Side-chain substitutions in a nanobody against a cupin domain-containing protein

The target was a cupin domain-containing protein from Eubacteriales: MIKKQEELKVTVTEKAKGGEGVFVNEHVLVGDEFFGKGRLYAKCKLAPGHSVGNHTHTGEMEVCYFLSGEGTVECDGVETKVKAGDVNLVNPGENHAVINTGNEDLVYMALILYA

The starting binder was a nanobody (VHH): EVQLVESGGGLVQPGGSLRLSCAASGRTESIQEMAWFRQAPGQEREFVAGIEFEYNSLLYADSVRGRFTNSRDNSKNTLYLQMNSLRAEDTAVYYCAADVEGDFFTSPGEGAADYWGQGTLVTVSS

Co-folded model of the target and the binder:
Amino acid sequence: MIKKQEELKVTVTEKAKGGEGVFVNEHVLVGDEFFGKGRLYAKCKLAPGHSVGNHTHTGEMEVCYFLSGEGTVECDGVETKVKAGDVNLVNPGENHAVINTGNEDLVYMALILYA
Amino acid sequence: EVQLVESGGGLVQPGGSLRLSCAASGRTESIQEMAWFRQAPGQEREFVAGIEFEYNSLLYADSVRGRFTNSRDNSKNTLYLQMNSLRAEDTAVYYCAADVEGDFFTSPGEGAADYWGQGTLVTVSS
Repeated sequence: MIKKQEELKVTVTEKAKGGEGVFVNEHVLVGDEFFGKGRLYAKCKLAPGHSVGNHTHTGEMEVCYFLSGEGTVECDGVETKVKAGDVNLVNPGENHAVINTGNEDLVYMALILYA
Repeated sequence: EVQLVESGGGLVQPGGSLRLSCAASGRTESIQEMAWFRQAPGQEREFVAGIEFEYNSLLYADSVRGRFTNSRDNSKNTLYLQMNSLRAEDTAVYYCAADVEGDFFTSPGEGAADYWGQGTLVTVSS
């Protein structure tokens, strides 16, 4: 089967995980398409100054693979700049926040798999 | 176990407003997320709006953002959906759903819900 981009489910989260502004997800996989192995595979977008607040992944991992823009990932109070091609790997029990500290949209693929 | 009871459905004109309520009872302390889904005749059930309880993040399908507002009253274990600027394509049975594992927000499909209400019919006549 082929999913055309215009048919993808799009969701908008306000103040995601206590962050600022809106977090836009274009979902590649939904529901039973994960076969119970994960819960997120989406193209994610944050406008300048928008963020996903710091949160901890329990019993799961997350990969954020950055495609365009610039931002900052925060973990345990330590801020690290990220850009296109960079990867934020969050192992079970770890935390992160994702902040668009740049001037253009921060776009990345997000994948959450269960441990 | 958790029981969900929807109310507030009815007949409304295009451009009108309607407020849905979902009362949760039973072992509600285990609920981590609640959401509204809807199903039009001959269509798959689709996600509409949700709230996760840990951070109070509000999630919307793009098609309803700006028109629908999800809110929660913890003291009454009640989820509300305020629907404004209603259109004919909003006609559907609206279902309240709850999840104890927190999967709605990242996998917006009906398979994520642990509990469902019976549904309430919203008809937008044109």

The site included the target's Val10 to Glu14 strand, the following loop bearing Lys17, and strand residues His27, Arg39 and Leu40. Binder Leu58, Tyr60 and Asp62 formed backbone hydrogen bonds with target Glu14, Val12 and Val10, respectively, while CDR2 met the loop and CDR3 covered target Arg39. Numbering is sequential along each chain and follows no antibody scheme. All structures and binding outcomes were computed predictions, not measurements.

The first step applied S57Q+G111H to the starting design. Binder Ser57 had hydrogen-bonded to the target backbone at Lys15 and Lys17, whereas binder Gly111 had no stable partner. Predicted affinity fell sharply, and the starting design remained the current lead. No reliable binding geometry emerged, perhaps because glutamine was too long to replace a small hydroxyl beside the loop.

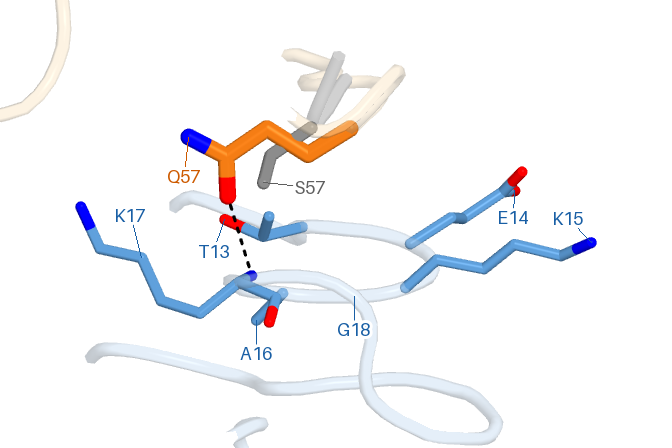
S57Q near target Lys15 and Lys17, with the old side chain gray, the new one orange and target residues blue. Only one of the repeated predictions is pictured each time, with dashes for its possible hydrogen bonds; some don't hold up in repeat predictions, and the text doesn't count them.

Next came Y55W+G102T. In the binder, Tyr55 had rested against target Lys17, and Gly102 had grazed target Arg39. The variant was predicted to be on par with the current lead and was not kept. Trp55 additionally reached target Gly18 and His55, but Thr102 made no lasting contact and binder Ser107 stopped packing against target Arg39. Gains and losses may have cancelled.

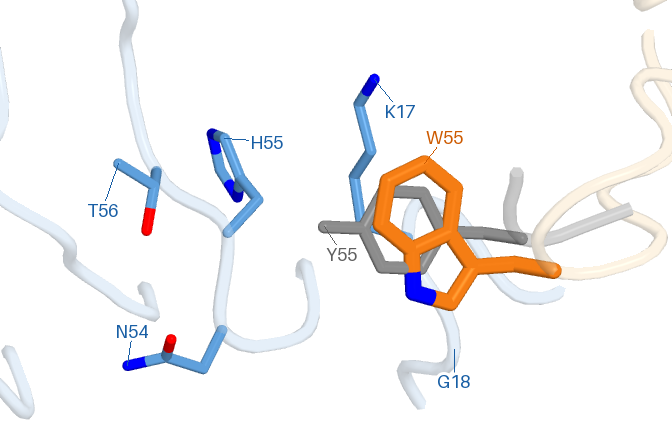
Y55W beside target Lys17, Gly18 and His55.

S107Q+P108H altered two CDR3 neighbors. Ser107 had hydrogen-bonded to the target backbone at Gly31 and Arg39, and Pro108 had lain against target Thr11 and His27. The pair left modeled binding essentially unaltered and was set aside. Gln107 had no stable partner, and His108 only brushed target Gly31, Arg39 and Tyr114, suggesting that the original contacts were dispensable.

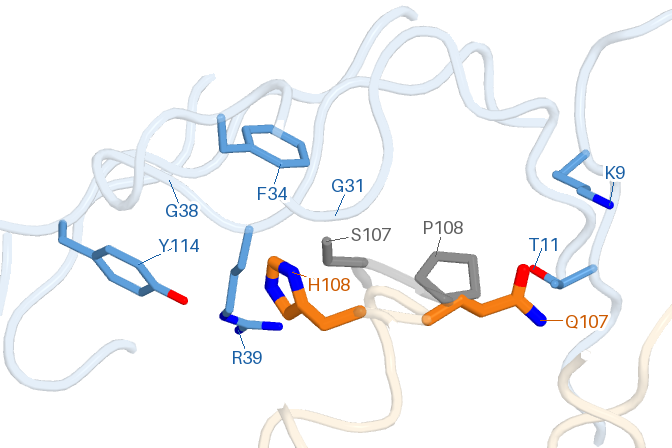
S107Q+P108H near target Thr11, Gly31 and Arg39.

In L58I+F105K+P108K, Leu58 had paired with the backbone of target Glu14, Phe105 had lacked a steady contact, and Pro108 had touched target Thr11 and His27. The modeled complex seemed far more loosely bound, and the variant was dropped. It had no dependable placement. Two new lysines may have been unwelcome near target Lys17 and Arg39, which are also positive.

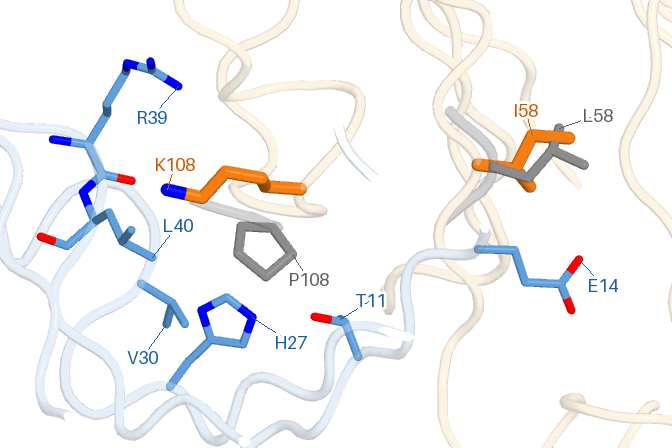
L58I+P108K overlaid on the earlier pose, near target Glu14, His27 and Arg39.

L58Y+L59Y+G102Y introduced three tyrosines. Leu58 had bonded to target Glu14, Leu59 had covered target Thr11 and Thr13, and Gly102 had skimmed target Arg39. The prediction was much worse binding, so the current lead stood. The binder could not be placed with confidence, possibly because bulky rings crowded the paired strands.

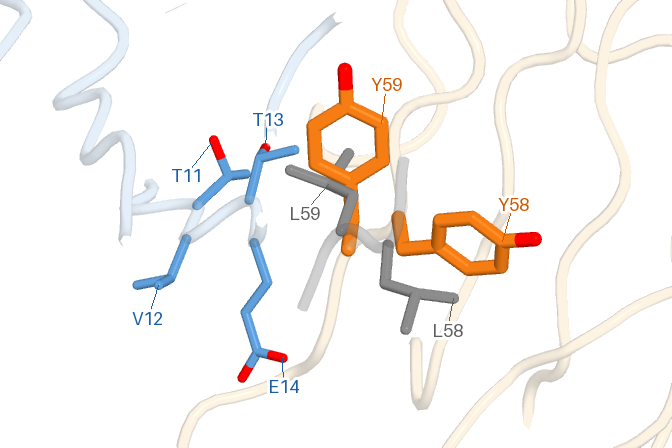
L58Y+L59Y along target Thr11 to Glu14.

S57L+L59F+T106D replaced the serine at the target loop, the leucine over the target strand, and Thr106, which had hydrogen-bonded to target Arg39 and touched target Leu40. Computed affinity dropped steeply, and the variant was discarded. Its contacts could not be assigned, although leucine necessarily lacked the hydrogen-bonding hydroxyl of binder Ser57.

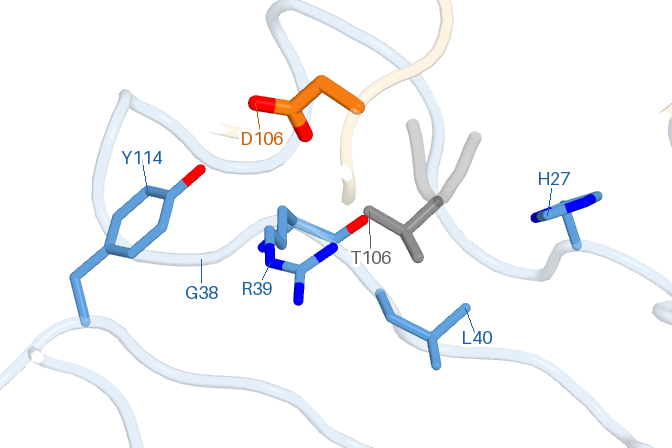
T106D overlaid on the earlier pose, near target Arg39 and Leu40.

Y55Q+G102L revisited the ring on target Lys17 and the glycine near target Arg39. This binder was predicted to be looser than the current lead and was not retained. Gln55 still met target Lys17, and Leu102 found no steady partner. Binder Thr106 and Ser107 lost hydrogen bonds to target Arg39 and Gly31, respectively, so a disturbed CDR3 may have contributed.

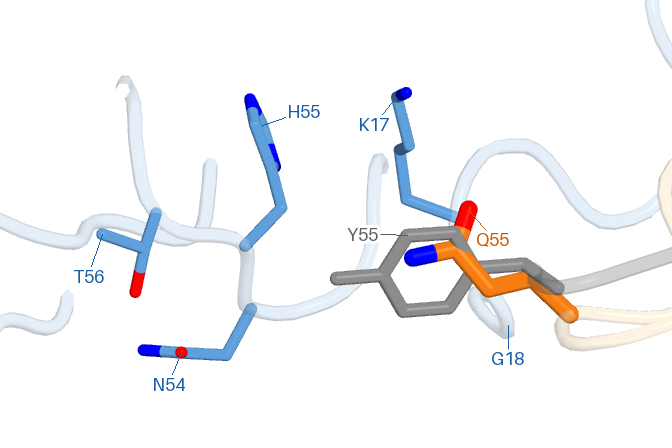
Y55Q beside target Lys17 and Gly18.

Y55L+S57T changed both CDR2 residues that had contacted the target's Lys17 loop. Together they severely impaired predicted binding and were rejected. No trustworthy arrangement was found. Threonine keeps a hydroxyl, so its extra methyl group, the loss of the nearby ring, or both may have been responsible.

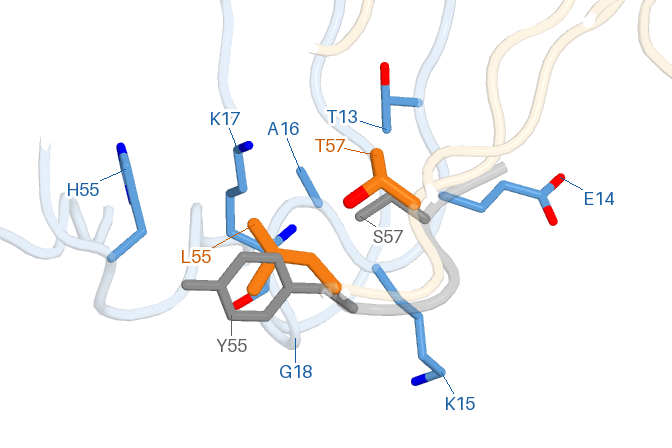
Y55L+S57T overlaid on the earlier pose, near target Lys15 to Gly18.

L58F+S107K replaced residues whose backbones had bonded to target Glu14 and Arg39, respectively. The computed complex appeared much looser, leaving the current lead in place. Without a settled geometry the cause was unclear, though lysine beside target Arg39 could have been repelled.

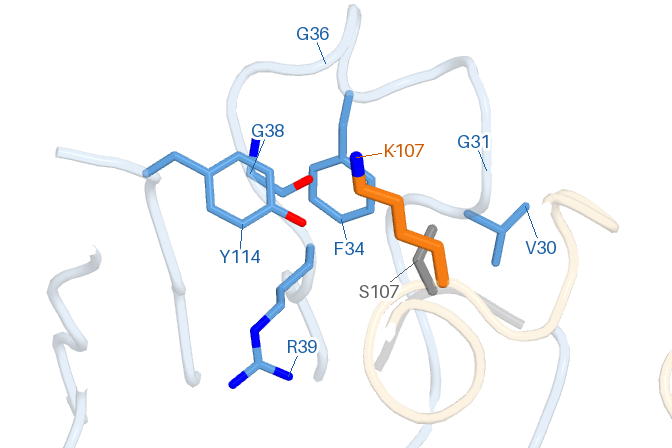
S107K overlaid on the earlier pose, near target Gly31 and Arg39.

L58K+E101R+T106E followed. Leu58 had paired with target Glu14, Glu101 had no regular partner, and Thr106 had engaged target Arg39 and Leu40. The prediction was better binding, and this variant became the current lead. Glu106 formed salt bridges with target Lys17 and Arg39 while still touching target Leu40. Lys58 kept the backbone bond, and Arg101 made no stable contact. Charge pairing was a plausible reason, although no substitution was tested alone.

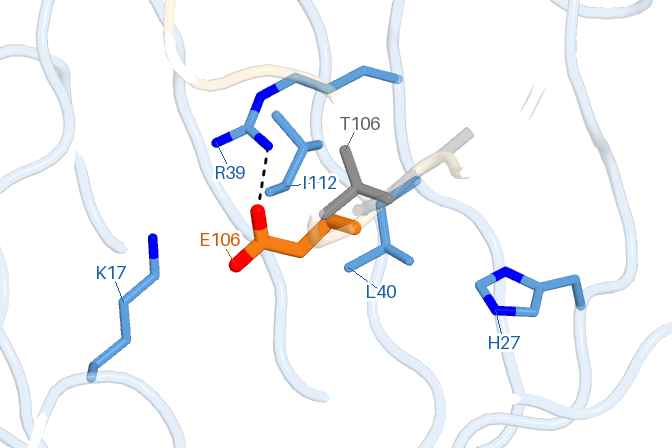
T106E among target Lys17, Arg39 and Leu40.

S30I+E106Y then replaced that salt-bridging glutamate and a CDR1 serine with no steady target contact. Predicted affinity rose, and both substitutions were carried forward. Tyr106 lay against target Arg39, Leu40 and Ile112 and hydrogen-bonded to target His55, while binder Phe105 gained contact with target Lys17. Ile30 remained unengaged. An aromatic ring can cover both arginine and aliphatic side chains, which may have been worth more than the salt bridges.

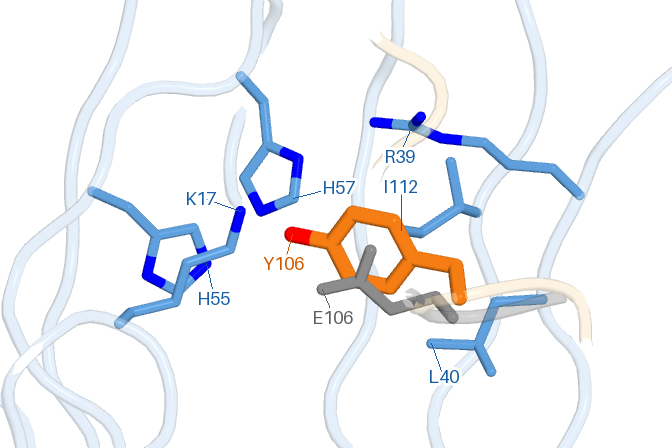
E106Y among target Arg39, Leu40, His55 and Ile112.

Y106E+G109T exchanged this ring for glutamate and altered Gly109, which had no stable partner. The variant was expected to bind more loosely than the current lead and was dropped. Glu106 made a salt bridge to target Arg39 and a backbone hydrogen bond to target His27, and Thr109 touched target Gly31. These apparently did not repay the lost hydrophobic packing.

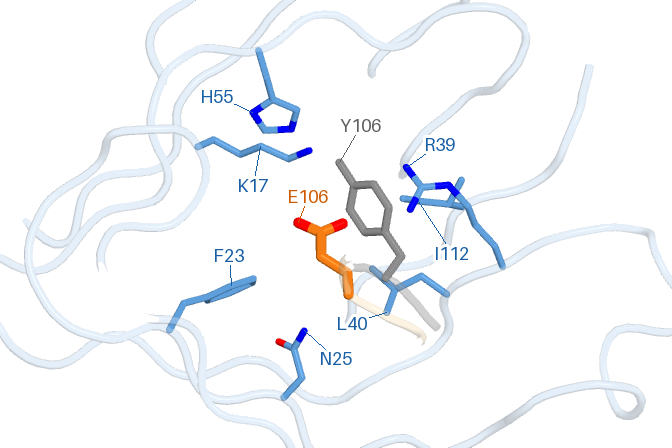
Y106E near target Lys17, Arg39 and Leu40.

Y55P+F105Y+Y106H changed three aromatic residues. Tyr55 had touched target Lys17; Phe105, target Thr13, Lys17 and Phe23; and Tyr106, the patch around target Leu40. The combination greatly weakened modeled binding and was not adopted. Pro55 met target Lys17 and Gly18. Tyr105 bonded to the backbone of target Lys17 but left target Phe23, and His106 kept the packing without the bond to target His55. So much contact survived that these changes did not readily explain the size of the loss.

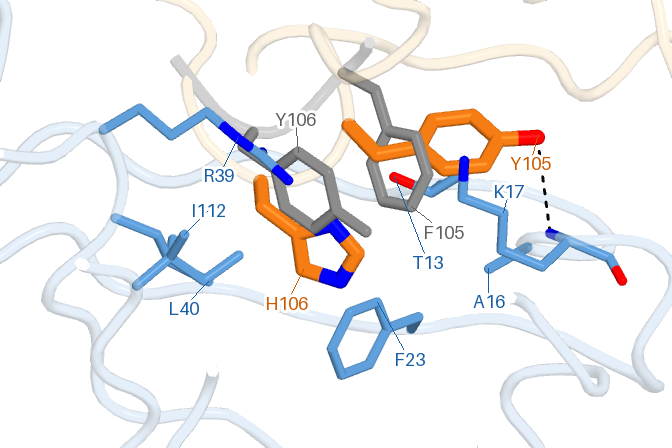
F105Y+Y106H near target Lys17, Phe23, Arg39 and Leu40.

Y55N+S57Y+Y106F altered both CDR2 contacts with the target loop and removed the hydroxyl that had bonded to target His55. The modeled complex seemed far less tightly bound, and the current lead was retained. No reliable orientation emerged, as in every earlier replacement of binder Ser57, so phenylalanine itself could not be judged.

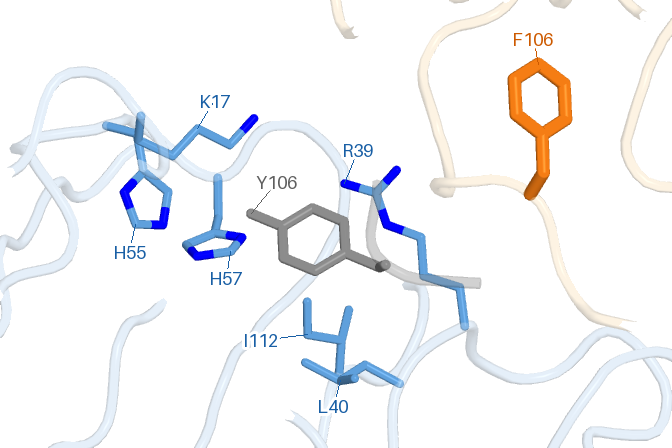
Y106F overlaid on the earlier pose, near target Leu40, His55 and Ile112.

In Y106D+P108A, the tyrosine had covered target Arg39, Leu40 and Ile112, and the proline had touched target His27. Worse binding was predicted, and neither substitution was kept. Ala108 preserved its contact. Asp106 formed a salt bridge with target Arg39 but no longer reached target Ile112 or His55, and binder Phe105 lost target Lys17. Aspartate was probably too short and polar to replace the ring.

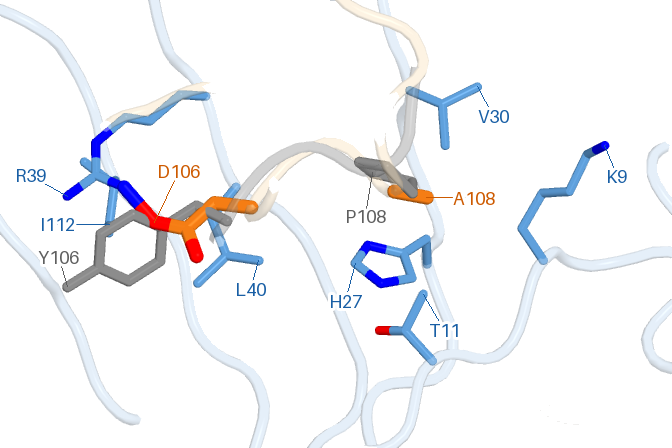
Y106D+P108A near target His27, Arg39 and Leu40.

E52D+Y55F made two conservative CDR2 changes. Glu52 had no lasting target contact, and Tyr55 had leaned on target Lys17. Computed affinity went up, making this the current lead. Phe55 touched target Gly18 as well as Lys17, Asp52 remained unengaged, and binder Arg101 gained a backbone hydrogen bond to target Arg39. The smaller side chains may have let the loops settle more closely, but their contributions were not separated.

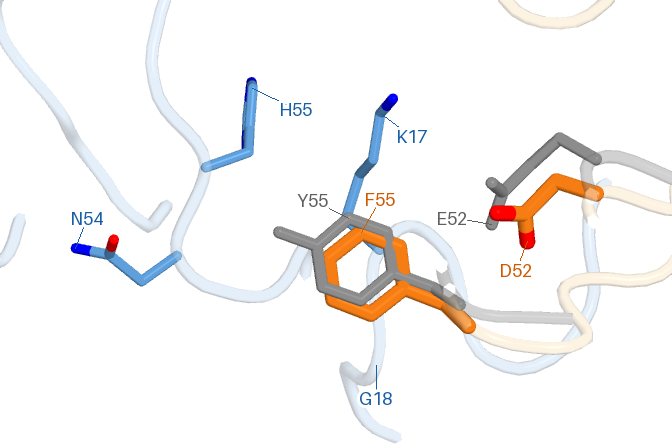
E52D+Y55F with target Lys17, Gly18 and His55.

F55Y+Y106E changed the ring on target Lys17 and Gly18 and the ring now lying against target Arg39, Leu40, His57 and Ile112. The variant was predicted to be far looser than the current lead and was rejected. Glu106 bridged to target Lys17 and Arg39, but Tyr55 lost target Gly18, binder Arg101 lost its hydrogen bond, and binder Phe105 left target Phe23. Salt bridges again seemed a poor exchange for aromatic packing.

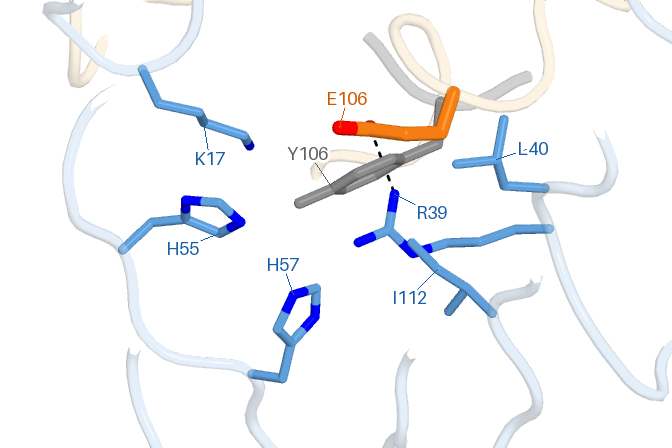
Y106E among target Lys17, Arg39, His57 and Ile112.

The best design, predicted to bind far better than the start, carried S30I+E52D+Y55F+L58K+E101R+T106Y: EVQLVESGGGLVQPGGSLRLSCAASGRTEIIQEMAWFRQAPGQEREFVAGIDFEFNSKLYADSVRGRFTNSRDNSKNTLYLQMNSLRAEDTAVYYCAADVRGDFFYSPGEGAADYWGQGTLVTVSS

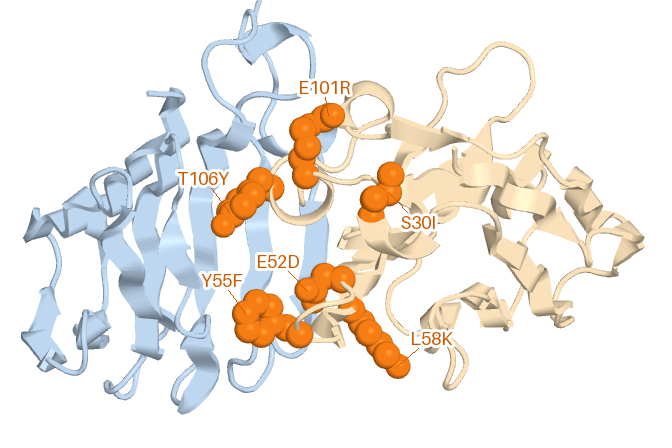
The whole final complex, with the target pale blue, the binder pale orange and side chains that differ from the start as orange spheres.

The predictions favored a confidently modeled interface in which binder positions 58, 60 and 62 paired with the target's Val10 to Glu14 backbone. At the target's Lys17 loop, they favored the small hydroxyl of binder Ser57, accompanied by binder Phe55 and Phe105. At binder position 106, they preferred tyrosine spread over target Arg39, Leu40 and Ile112, while binder Asp103 supplied a salt bridge to that arginine.

They disfavored replacing binder Ser57, placing aromatic rings at binder positions 58 or 59, adding lysines at binder positions 105, 107 or 108, and trading binder Tyr106 for an acid. Because every step combined substitutions, these remained inferences, best supported for keeping serine at position 57 and tyrosine at position 106.